# Mutations in an antibody against an FeS cluster biogenesis protein

This site on an FeS cluster biogenesis domain-containing protein from Paenibacillus sets greasy side chains beside charged ones. A helix exposes valine and phenylalanine, an acidic loop follows, and nearby strands offer tyrosines and backbone polar groups. An antibody has to cover the nonpolar surface while compensating any polar groups it strips of water.

Target sequence: MYIHLTDAAAERLSSYDLAEGERFRLVYDAEGCGCAVSGVAALWLTNAPESDEREAQTNVGNVSIAYLQRHEVFFEDRLRLDYNPERRAFRLSSNGQIYGNGIDVIDRRAALRTPADAPR

Starting Fv: VH: EVQLVQSGAEVKKPGSSVKVSCKASGGSFSNYLYSWVRQAPGQGLEWMGVILPDLGVINYAQKFQGRVTITADESTSTAYMELSSLRSEDTAVYYCARFQKVSHAFSYLAYWGQGTLVTVSS VL: NFMLTQPHSVSESPGKTVTISCTRSSGSITKHRIQWYQQRPGSAPTTVIYDNSNRPSGVPDRFSGSIDSSSNSASLTISGLKTEDEADYYCQSFIKTPITVVFGGGTKLTVL

The predicted pose of the binder on its target:
């Protein structure tokens, strides 16, 4: 999986003061009881490793984005992540599809996080 | 080589339920996305819902929400669609279809079952 | 939610070229990839175009697909028309988040 970050997206993600073991993860977020389920693309800030976690390739060296191998089937090989500072939201797309226009970073870290970790 | 074989035609009374089976062969089952699509006589294709068995991802078309249940049995490589509270307008051929992966991502409905005619009459 | 609108029928002579349109009612046609299916009477559909313009293996290169942002539509073009091309044709949009399938109303192609 390759993710092209725009300058705005890379700047926004770099503004987070990540502790050791913290990372961004692209997920296919499906909630349900197994009778009716809807899935959306989401961007998690997490400190909980997963056995099938992989690192996406990106165009920037100072920003890392992980994904889950089991979710890869929902995403195309080449993605674009953009950020709108006025709306404070990410956009995830490919050449032929919009995956989401109002993607926020969702904090999924365990309770060991300090208040200083909030983005600037 | 992937084949989808559906259960046989059924005649049902209004208010009853029908459960159509779709047995997959010639490849892996649980890691593919399966769709149910129906076609009333002389009408177009109508999407009903999807299932991805290994991740438990299920989604239904709004029109069928509350009446349709899509399930899968991984041990028999079989998907099921159950439609309840049947009406005469539910008379249709019901297809199962499997998505093809292109560069590991789901893309298009490449494999279709032969169809199951369900007739709803009093 | 959006609809895909197709002409009810089109006709053309053998050897000629036909184009079947597929217009999206709301949002851009470029938001989601378009597939095209062929269905002969009494048979299940088969895919002739996927991801806007690609052909599955075994589909002749006289079948082509395109997208036009200005008319907010997709098109299936069949050149060198043959009598065996007489069928119903459906466009389809595949939404991945959340997973949703939208079919066009279908177009009956008659080869005269």
């Amino acid at each position: 999986m390759y993710i092209h970050l725009t300058d705005a997206a890379a700047e926004r993600l770099s503004s987070y003061d990540l502790a050791e073991g913290e990372r961004f993860r692209l997920v296919y977020d499906a909630e349900g009881c197994g009778c009716a389920v809807s899935g959306v693309a989401a961007l998690w800030l997490t400190n909980a490793p997963e056995s099938d976690e992989r690192e996406a390739q990106t165009n920037v060296g100072n920003v890392s984005i992980a994904y889950l191998q089991r979710h890869e089937v929902f995403f195309e090989d080449r993605l674009r992540l953009d950020y709108n500072p006025e709306r404070r939201a990410f956009r995830l797309s490919s050449n032929g599809q919009i995956y989401g226009n109002g993607i926020d970073v969702i904090d999924r870290r365990a309770a060991l996080r300090t208040p200083a970790d909030a983005p600037r | 080589e992937v084949q989808l074989v559906q259960s046989g035609a059924e005649v049902k009374k209004p208010g009853s339920s029908v459960k159509v089976s779709c047995k997959a062969s010639g490849g892996s089952f649980s890691n593919y996305l399966y769709s149910w699509v129906r076609q009333a006589p002389g009408q177009g294709l109508e999407w009903m819902g999807v299932i991805l068995p290994d991740l438990g991802v299920i989604n239904y078309a709004q029109k069928f929400q509350g009446r349709v249940t899509i399930t899968a049995d991984e041990s028999t490589s079989t998907a099921y669609m159950e439609l309840s509270s049947l009406r005469s307008e539910d008379t249709a051929v019901y297809y199962c279809a499997r998505f093809q992966k292109v560069s590991h991502a789901f893309s298009y409905l490449a494999y279709w079952g032969q169809g199951t005619l369900v007739t709803v009459s009093s | 939610n959006f609809m895909l609108t197709q002409p009810h029928s089109v006709s053309e002579s053998p050897g000629k070229t036909v184009t079947i349109s597929c217009t999206r009612s709301s949002g851009s046609i470029t938001k989601h990839r378009i597939q095209w299916y062929q269905q002969r009477p009494g048979s299940a559909p088969t895919t002739v175009i996927y991801d806007n313009s690609n052909r599955p293996s075994g589909v002749p290169d006289r079948f082509s697909g395109s997208i036009d942002s200005s008319s907010n539509s997709a098109s299936l073009t069949i050149s060198g028309l043959k009598t065996e091309d007489e069928a119903d044709y459906y466009c389809q949009s595949f939404i991945k988040t959340p997973i949703t399938v939208v079919f066009g109303g279908g177009t009956k192609l008659t080869v005269l």

HC and LC mark the antibody's heavy and light chains, and numbering is sequential along each chain. All structures and effects described here are model predictions, untested by experiment.

In the starting design, CDR-H2 lies against target R70 and F74, and CDR-H3 against target E72, V73 and D77. The light chain covers the strands around target Y28 and Q97 to Y99, and LC R33 forms a salt bridge with target E76.

## HC A105M

HC A105, in CDR-H3, just grazes target V73, F75 and E76. Methionine is predicted to leave binding about the same, so the starting design remains the best design so far. The longer side chain rests against target F75 and E76, and CDR-H2 picks up contacts, but HC F106 and LC K31 lose backbone hydrogen bonds and LC H32 leaves target Q97. The gains and losses may cancel.

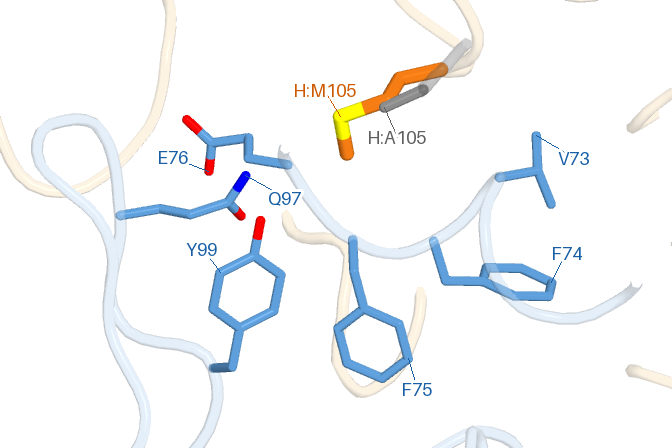
HC A105M near target V73, F75 and E76, with the old side chain gray, the new one orange and target residues blue. Dashes in these pictures mark polar contacts in a single prediction; the description keeps to bonds found in a majority of the models.

## HC L55D + HC S103T

HC L55, in CDR-H2, lies against target R70 and F74, while HC S103, in CDR-H3, skims target D77. The pair is predicted to weaken binding sharply and is dropped. No reliable binding pose emerges. Aspartate might seem a good partner for arginine, but a carboxylate probably replaces leucine poorly against a phenyl ring. The threonine could also contribute.

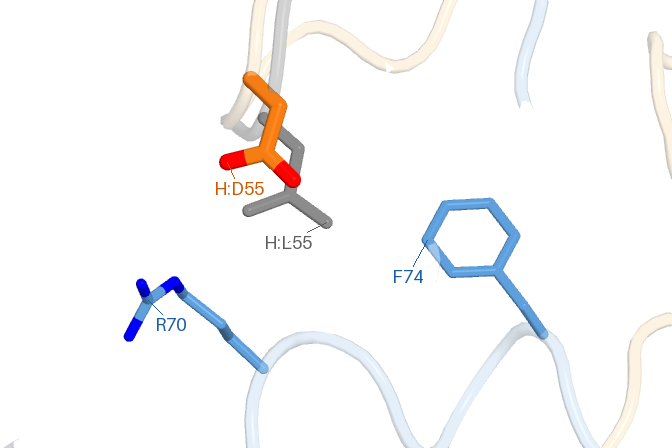
HC L55D beside target R70 and F74, with the variant superimposed on the earlier design's pose.

## HC I58T

HC I58, in CDR-H2, makes only glancing contact with target S38. Predicted binding is essentially unchanged with threonine, and isoleucine stays. The new residue has no persistent target contact, and the backbone hydrogen bond between LC K31 and target I98 disappears. This side chain appears peripheral.

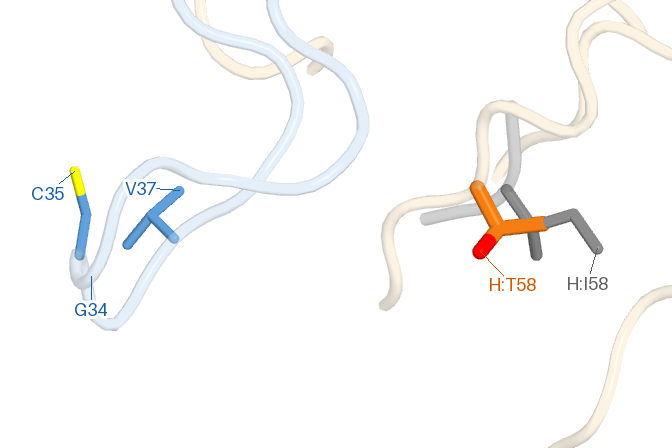
HC I58T with target G34, C35 and V37.

## LC P98L

LC P98, in CDR-L3, brushes target Y28, S38 and G39. Leucine is predicted to destabilize the complex severely and is not kept. The pose becomes uncertain, which the loss of such light contacts hardly explains. Proline restricts the backbone, so it may shape the loop for its neighbours, or leucine may not fit.

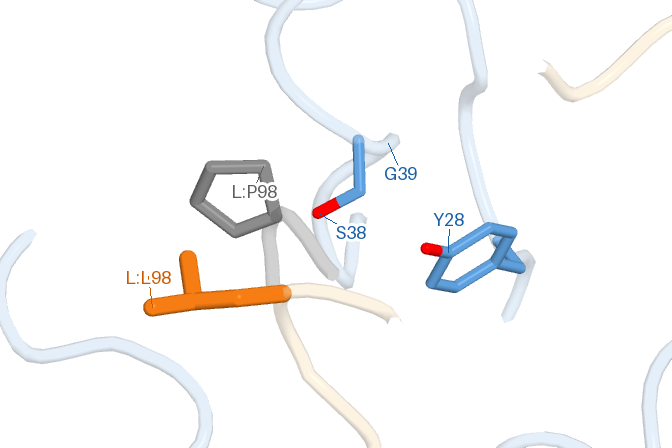
LC P98L beside target Y28, S38 and G39.

## HC L55H + LC H32R

HC L55 covers target R70 and F74, and LC H32, in CDR-L1, leans on target Q97. Together these mutations are predicted to diminish binding greatly, and neither is retained. Without a dependable pose, the blame cannot be divided. Histidine brings polarity to a hydrophobic contact, while arginine adds length and charge where a compact ring sat.

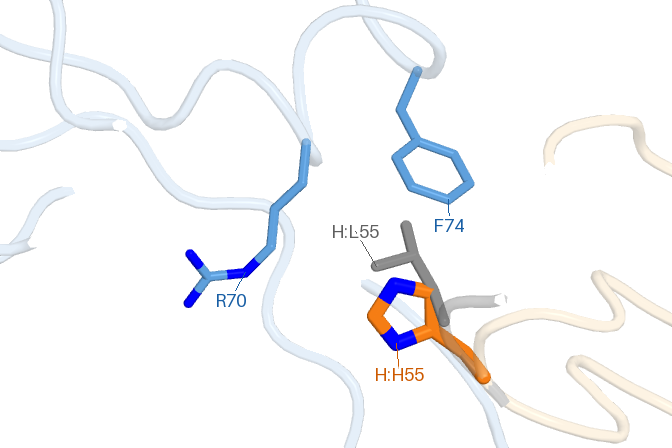
HC L55H with target R70 and F74, overlaid on the earlier design's pose.

## HC K101E + HC F106T

Both CDR-H3 residues meet target V73: HC K101 marginally, HC F106 through packing and a hydrogen bond between backbones. This variant is predicted to weaken binding substantially and is set aside. It cannot be placed with confidence. Losing the aromatic ring plausibly uncovers the target valine, and the charge reversal may be unwelcome near an acidic surface, though neither effect is isolated.

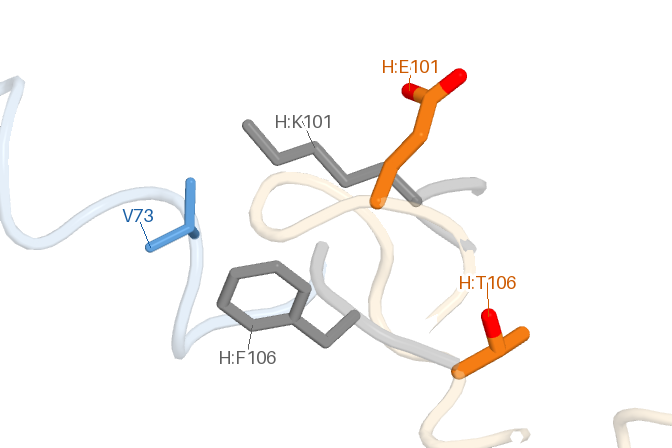
HC K101E + HC F106T around target V73, placed on the earlier design's pose.

## HC H104L

HC H104, in CDR-H3, sits against target E72 and D77 and hydrogen-bonds to the latter. Leucine alone is predicted to destabilize the complex greatly, so histidine stays. No convincing pose remains. Leucine supplies bulk but no side-chain hydrogen bond, and probably shields the carboxylates from water without offering them a partner.

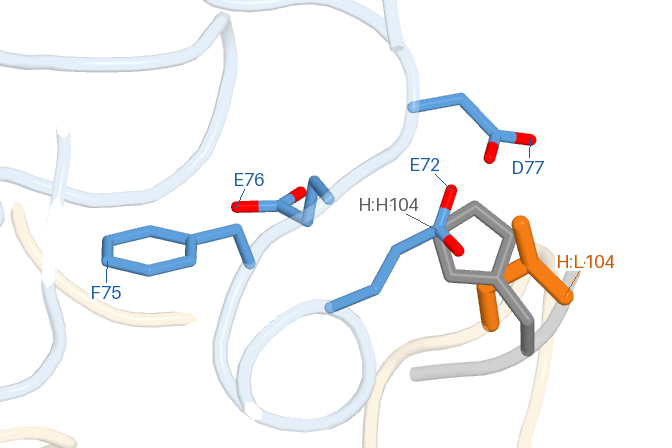
HC H104L near target E72, F75, E76 and D77, superimposed on the earlier design's pose.

## HC L52E + HC A105V

HC L52, in CDR-H2, presses on target F74, and HC A105 lightly meets target V73, F75 and E76. The combination is predicted to diminish binding steeply and is discarded. Its pose is unresolved. Burying glutamate against phenylalanine is the more obvious liability, but a cost from valine cannot be excluded.

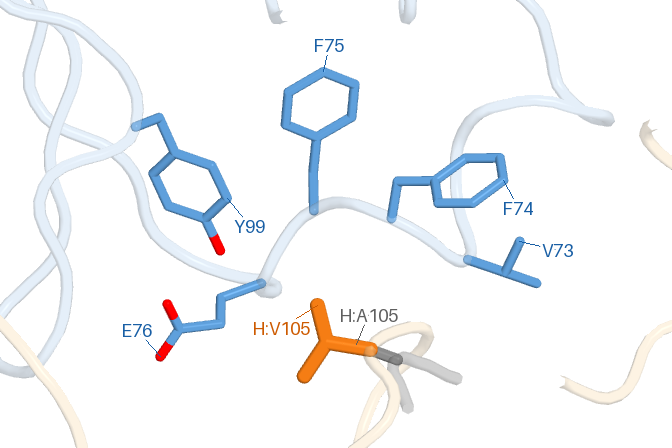
HC A105V among target V73 to E76 and Y99, overlaid on the earlier design's pose.

## LC T97R

LC T97, in CDR-L3, nestles against target Y28 and V40 and hydrogen-bonds to the backbone of target Y99. Arginine is predicted to weaken binding drastically, leaving the starting design in place. There is no trustworthy pose to inspect, but a long, charged side chain probably overfills this partly hydrophobic space.

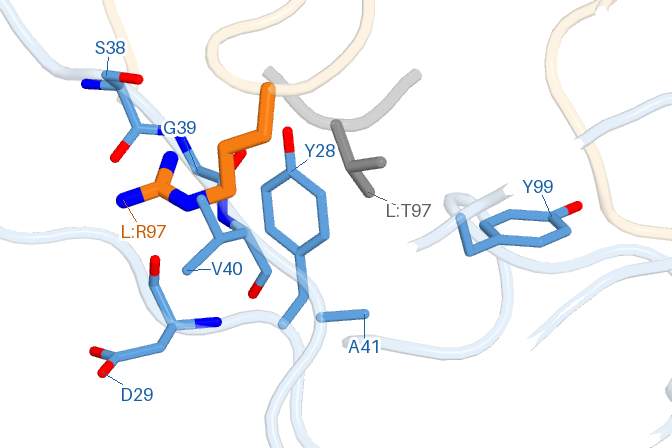
LC T97R near target Y28, V40 and Y99, placed on the earlier design's pose.

## HC G56A

HC G56, in CDR-H2, has no consistent contact with the target. Alanine is predicted to leave the complex about as stable as before and is not adopted. It makes no lasting contact either, although the HC I58 backbone and HC N59 gain hydrogen bonds to target S38. The loop seems to tolerate a methyl group here.

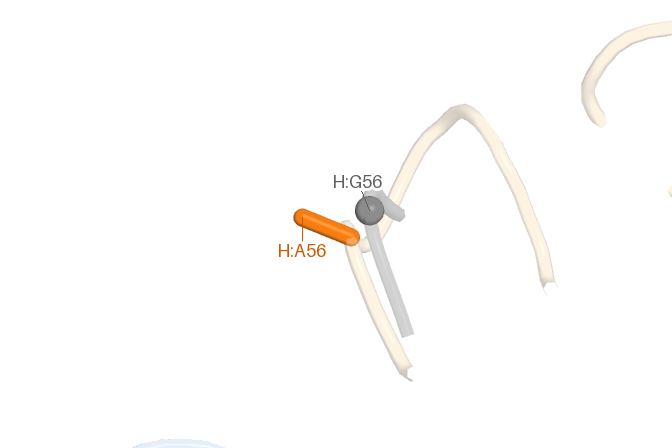
HC G56A, with no target residue close enough to draw.

## HC A105T + LC T97A

HC A105 is barely within reach of target V73, F75 and E76, whereas LC T97 contacts target Y28 and V40 and bonds to the Y99 backbone. The pair is predicted to boost binding greatly and becomes the best design so far, so both mutations carry forward.

HC T105 now hydrogen-bonds to the backbone of target V73, and LC A97 rests on target Y99. HC V57 reaches target F74 and LC H32 bonds to target Q97, while HC F106 loses its backbone hydrogen bond. Threonine may supply a useful polar anchor, and alanine may let CDR-L3 settle more comfortably. Neither can be credited separately.

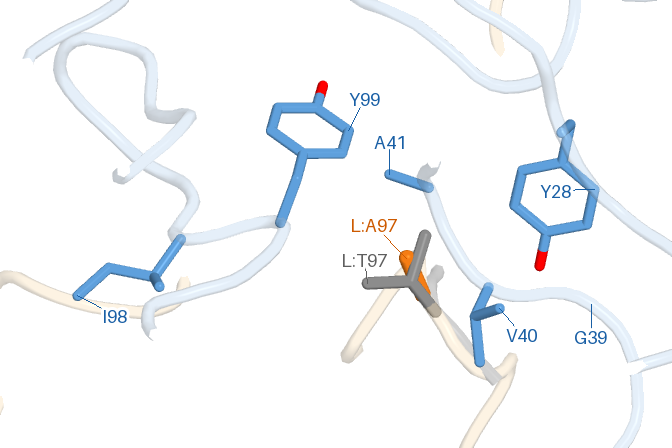
LC T97A among target Y28, V40, I98 and Y99.

## HC I58T + LC I95P

HC I58 grazes target S38, and LC I95, in CDR-L3, grazes target Q97. Relative to the best design so far, this variant is predicted to destabilize the complex severely and is dropped. No clear pose survives. Because HC I58T was neutral in the starting design, suspicion falls on proline, which removes a backbone NH and may distort the loop between LC F94 and LC K96.

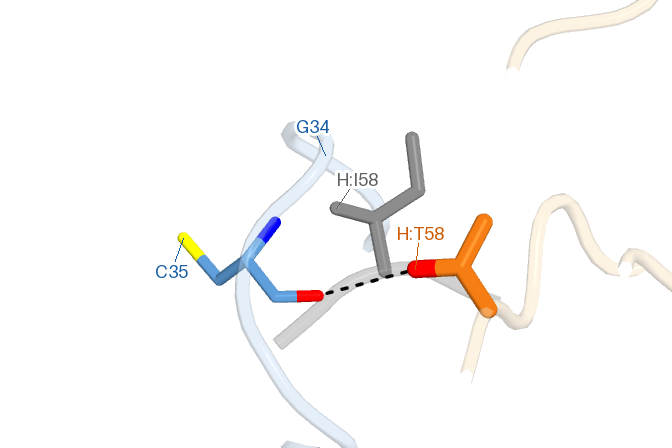
HC I58T with target G34 and C35.

## HC H104T + LC A97W

HC H104 contacts target E72 and hydrogen-bonds to target D77 and the F75 backbone, while LC A97 lies against target Y99. Replacing both is predicted to diminish binding sharply, and neither mutation is kept. The pose is unreliable. Threonine may be too short to reach histidine's partners, and tryptophan too large for its space. Both readings agree with the earlier single mutations at these positions.

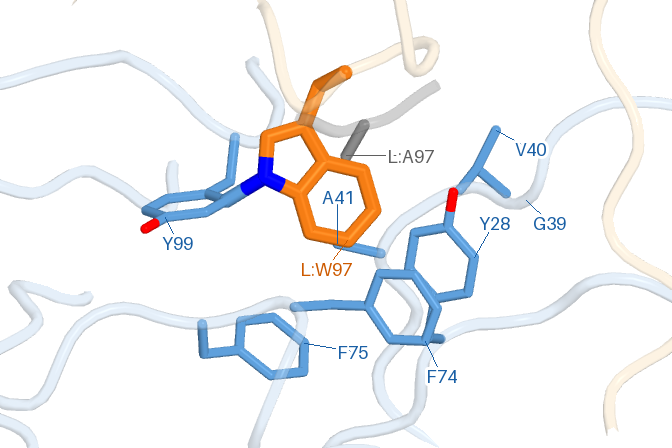
LC A97W among target Y28, V40, F74 and Y99.

## HC T105N

HC T105 hydrogen-bonds to the backbone of target V73. Asparagine is predicted to weaken binding greatly, so threonine remains. The variant has no well-defined pose. Size alone is an unlikely cause, since methionine was tolerated in the starting design. More plausibly, the amide is costly to bury and cannot reproduce the hydroxyl's bonding geometry.

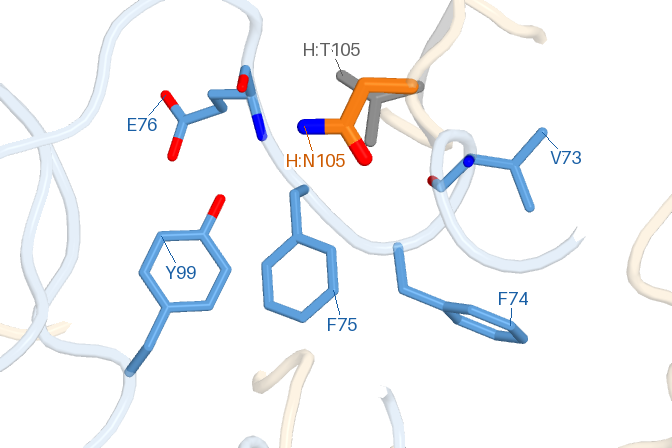
HC T105N near target V73 to E76 and Y99.

## LC K31D

LC K31, in CDR-L1, lies against target I98, and their backbones hydrogen-bond. Aspartate is predicted to strengthen binding and joins the best design so far. The contacts are unchanged, so they do not explain the gain. A better charge match with nearby target R91 is possible, although no salt bridge is seen.

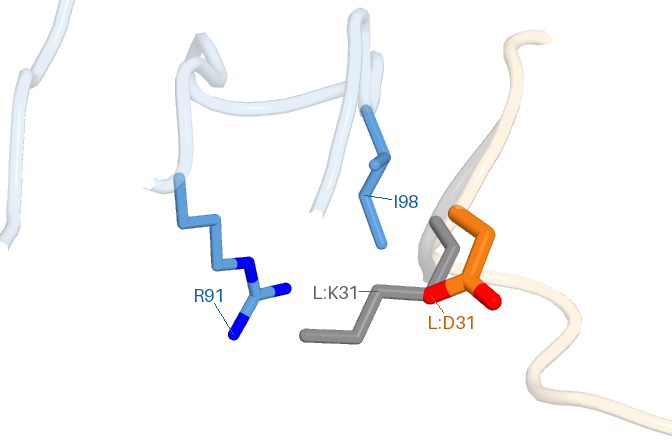
LC K31D with target R91 and I98.

## LC K96I

LC K96, in CDR-L3, runs along target Q97 and Y99 and makes a backbone hydrogen bond to target Y28. Isoleucine is predicted to stabilize the complex and is retained.

It preserves those contacts, reaches target F74 and restores a backbone hydrogen bond to target Q97. HC H104 engages target E72 and F75 more fully, while HC V57 leaves target F74, and the hydrogen bonds from HC T105 to target V73 and LC D31 to target I98 lapse. A branched hydrocarbon probably suits these aromatic surroundings better than a charged lysine.

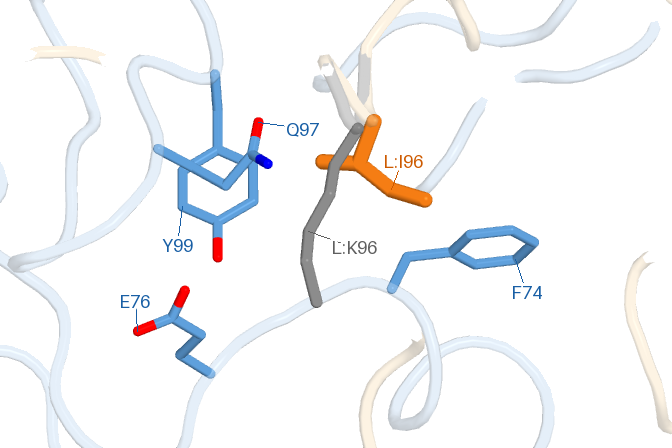
LC K96I among target F74, E76, Q97 and Y99.

## HC A105T + LC K31D + LC K96I + LC T97A

The best design overall combines these mutations. Together they are predicted to strengthen binding greatly over the start, with a confidently modelled interface.

Final Fv: VH: EVQLVQSGAEVKKPGSSVKVSCKASGGSFSNYLYSWVRQAPGQGLEWMGVILPDLGVINYAQKFQGRVTITADESTSTAYMELSSLRSEDTAVYYCARFQKVSHTFSYLAYWGQGTLVTVSS VL: NFMLTQPHSVSESPGKTVTISCTRSSGSITDHRIQWYQQRPGSAPTTVIYDNSNRPSGVPDRFSGSIDSSSNSASLTISGLKTEDEADYYCQSFIIAPITVVFGGGTKLTVL

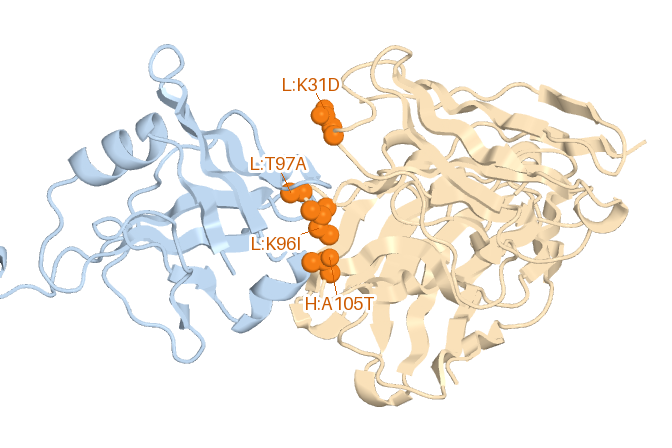
The final complex, with the target pale blue, the antibody pale orange and side chains that differ from the start as orange spheres.

## What this target wants from a binder

The predictions favor hydrophobic cover for target V73 and F74, supplied by HC L52, HC L55, HC F106 and LC I96. Along the acidic edge they favor polar partners, particularly HC H104 at target D77. The salt bridge from LC R33 to target E76 persists, though no variant tests it.

Near target Y99, the favored design has a small alanine at LC 97, introduced together with threonine at HC 105. That threonine ends up against target E76, so its value may extend beyond its earlier hydrogen bond. Aspartate is preferred to lysine at LC 31, while HC 56 and HC 58 tolerate the modest changes tried.

The predictions argue against bulk at LC 97, leucine at HC 104, asparagine at HC 105 and replacing LC P98 with leucine. With less certainty, because the evidence comes from paired mutations, they also argue against proline at LC 95 and polar replacements for the heavy-chain residues that cover target V73 and F74.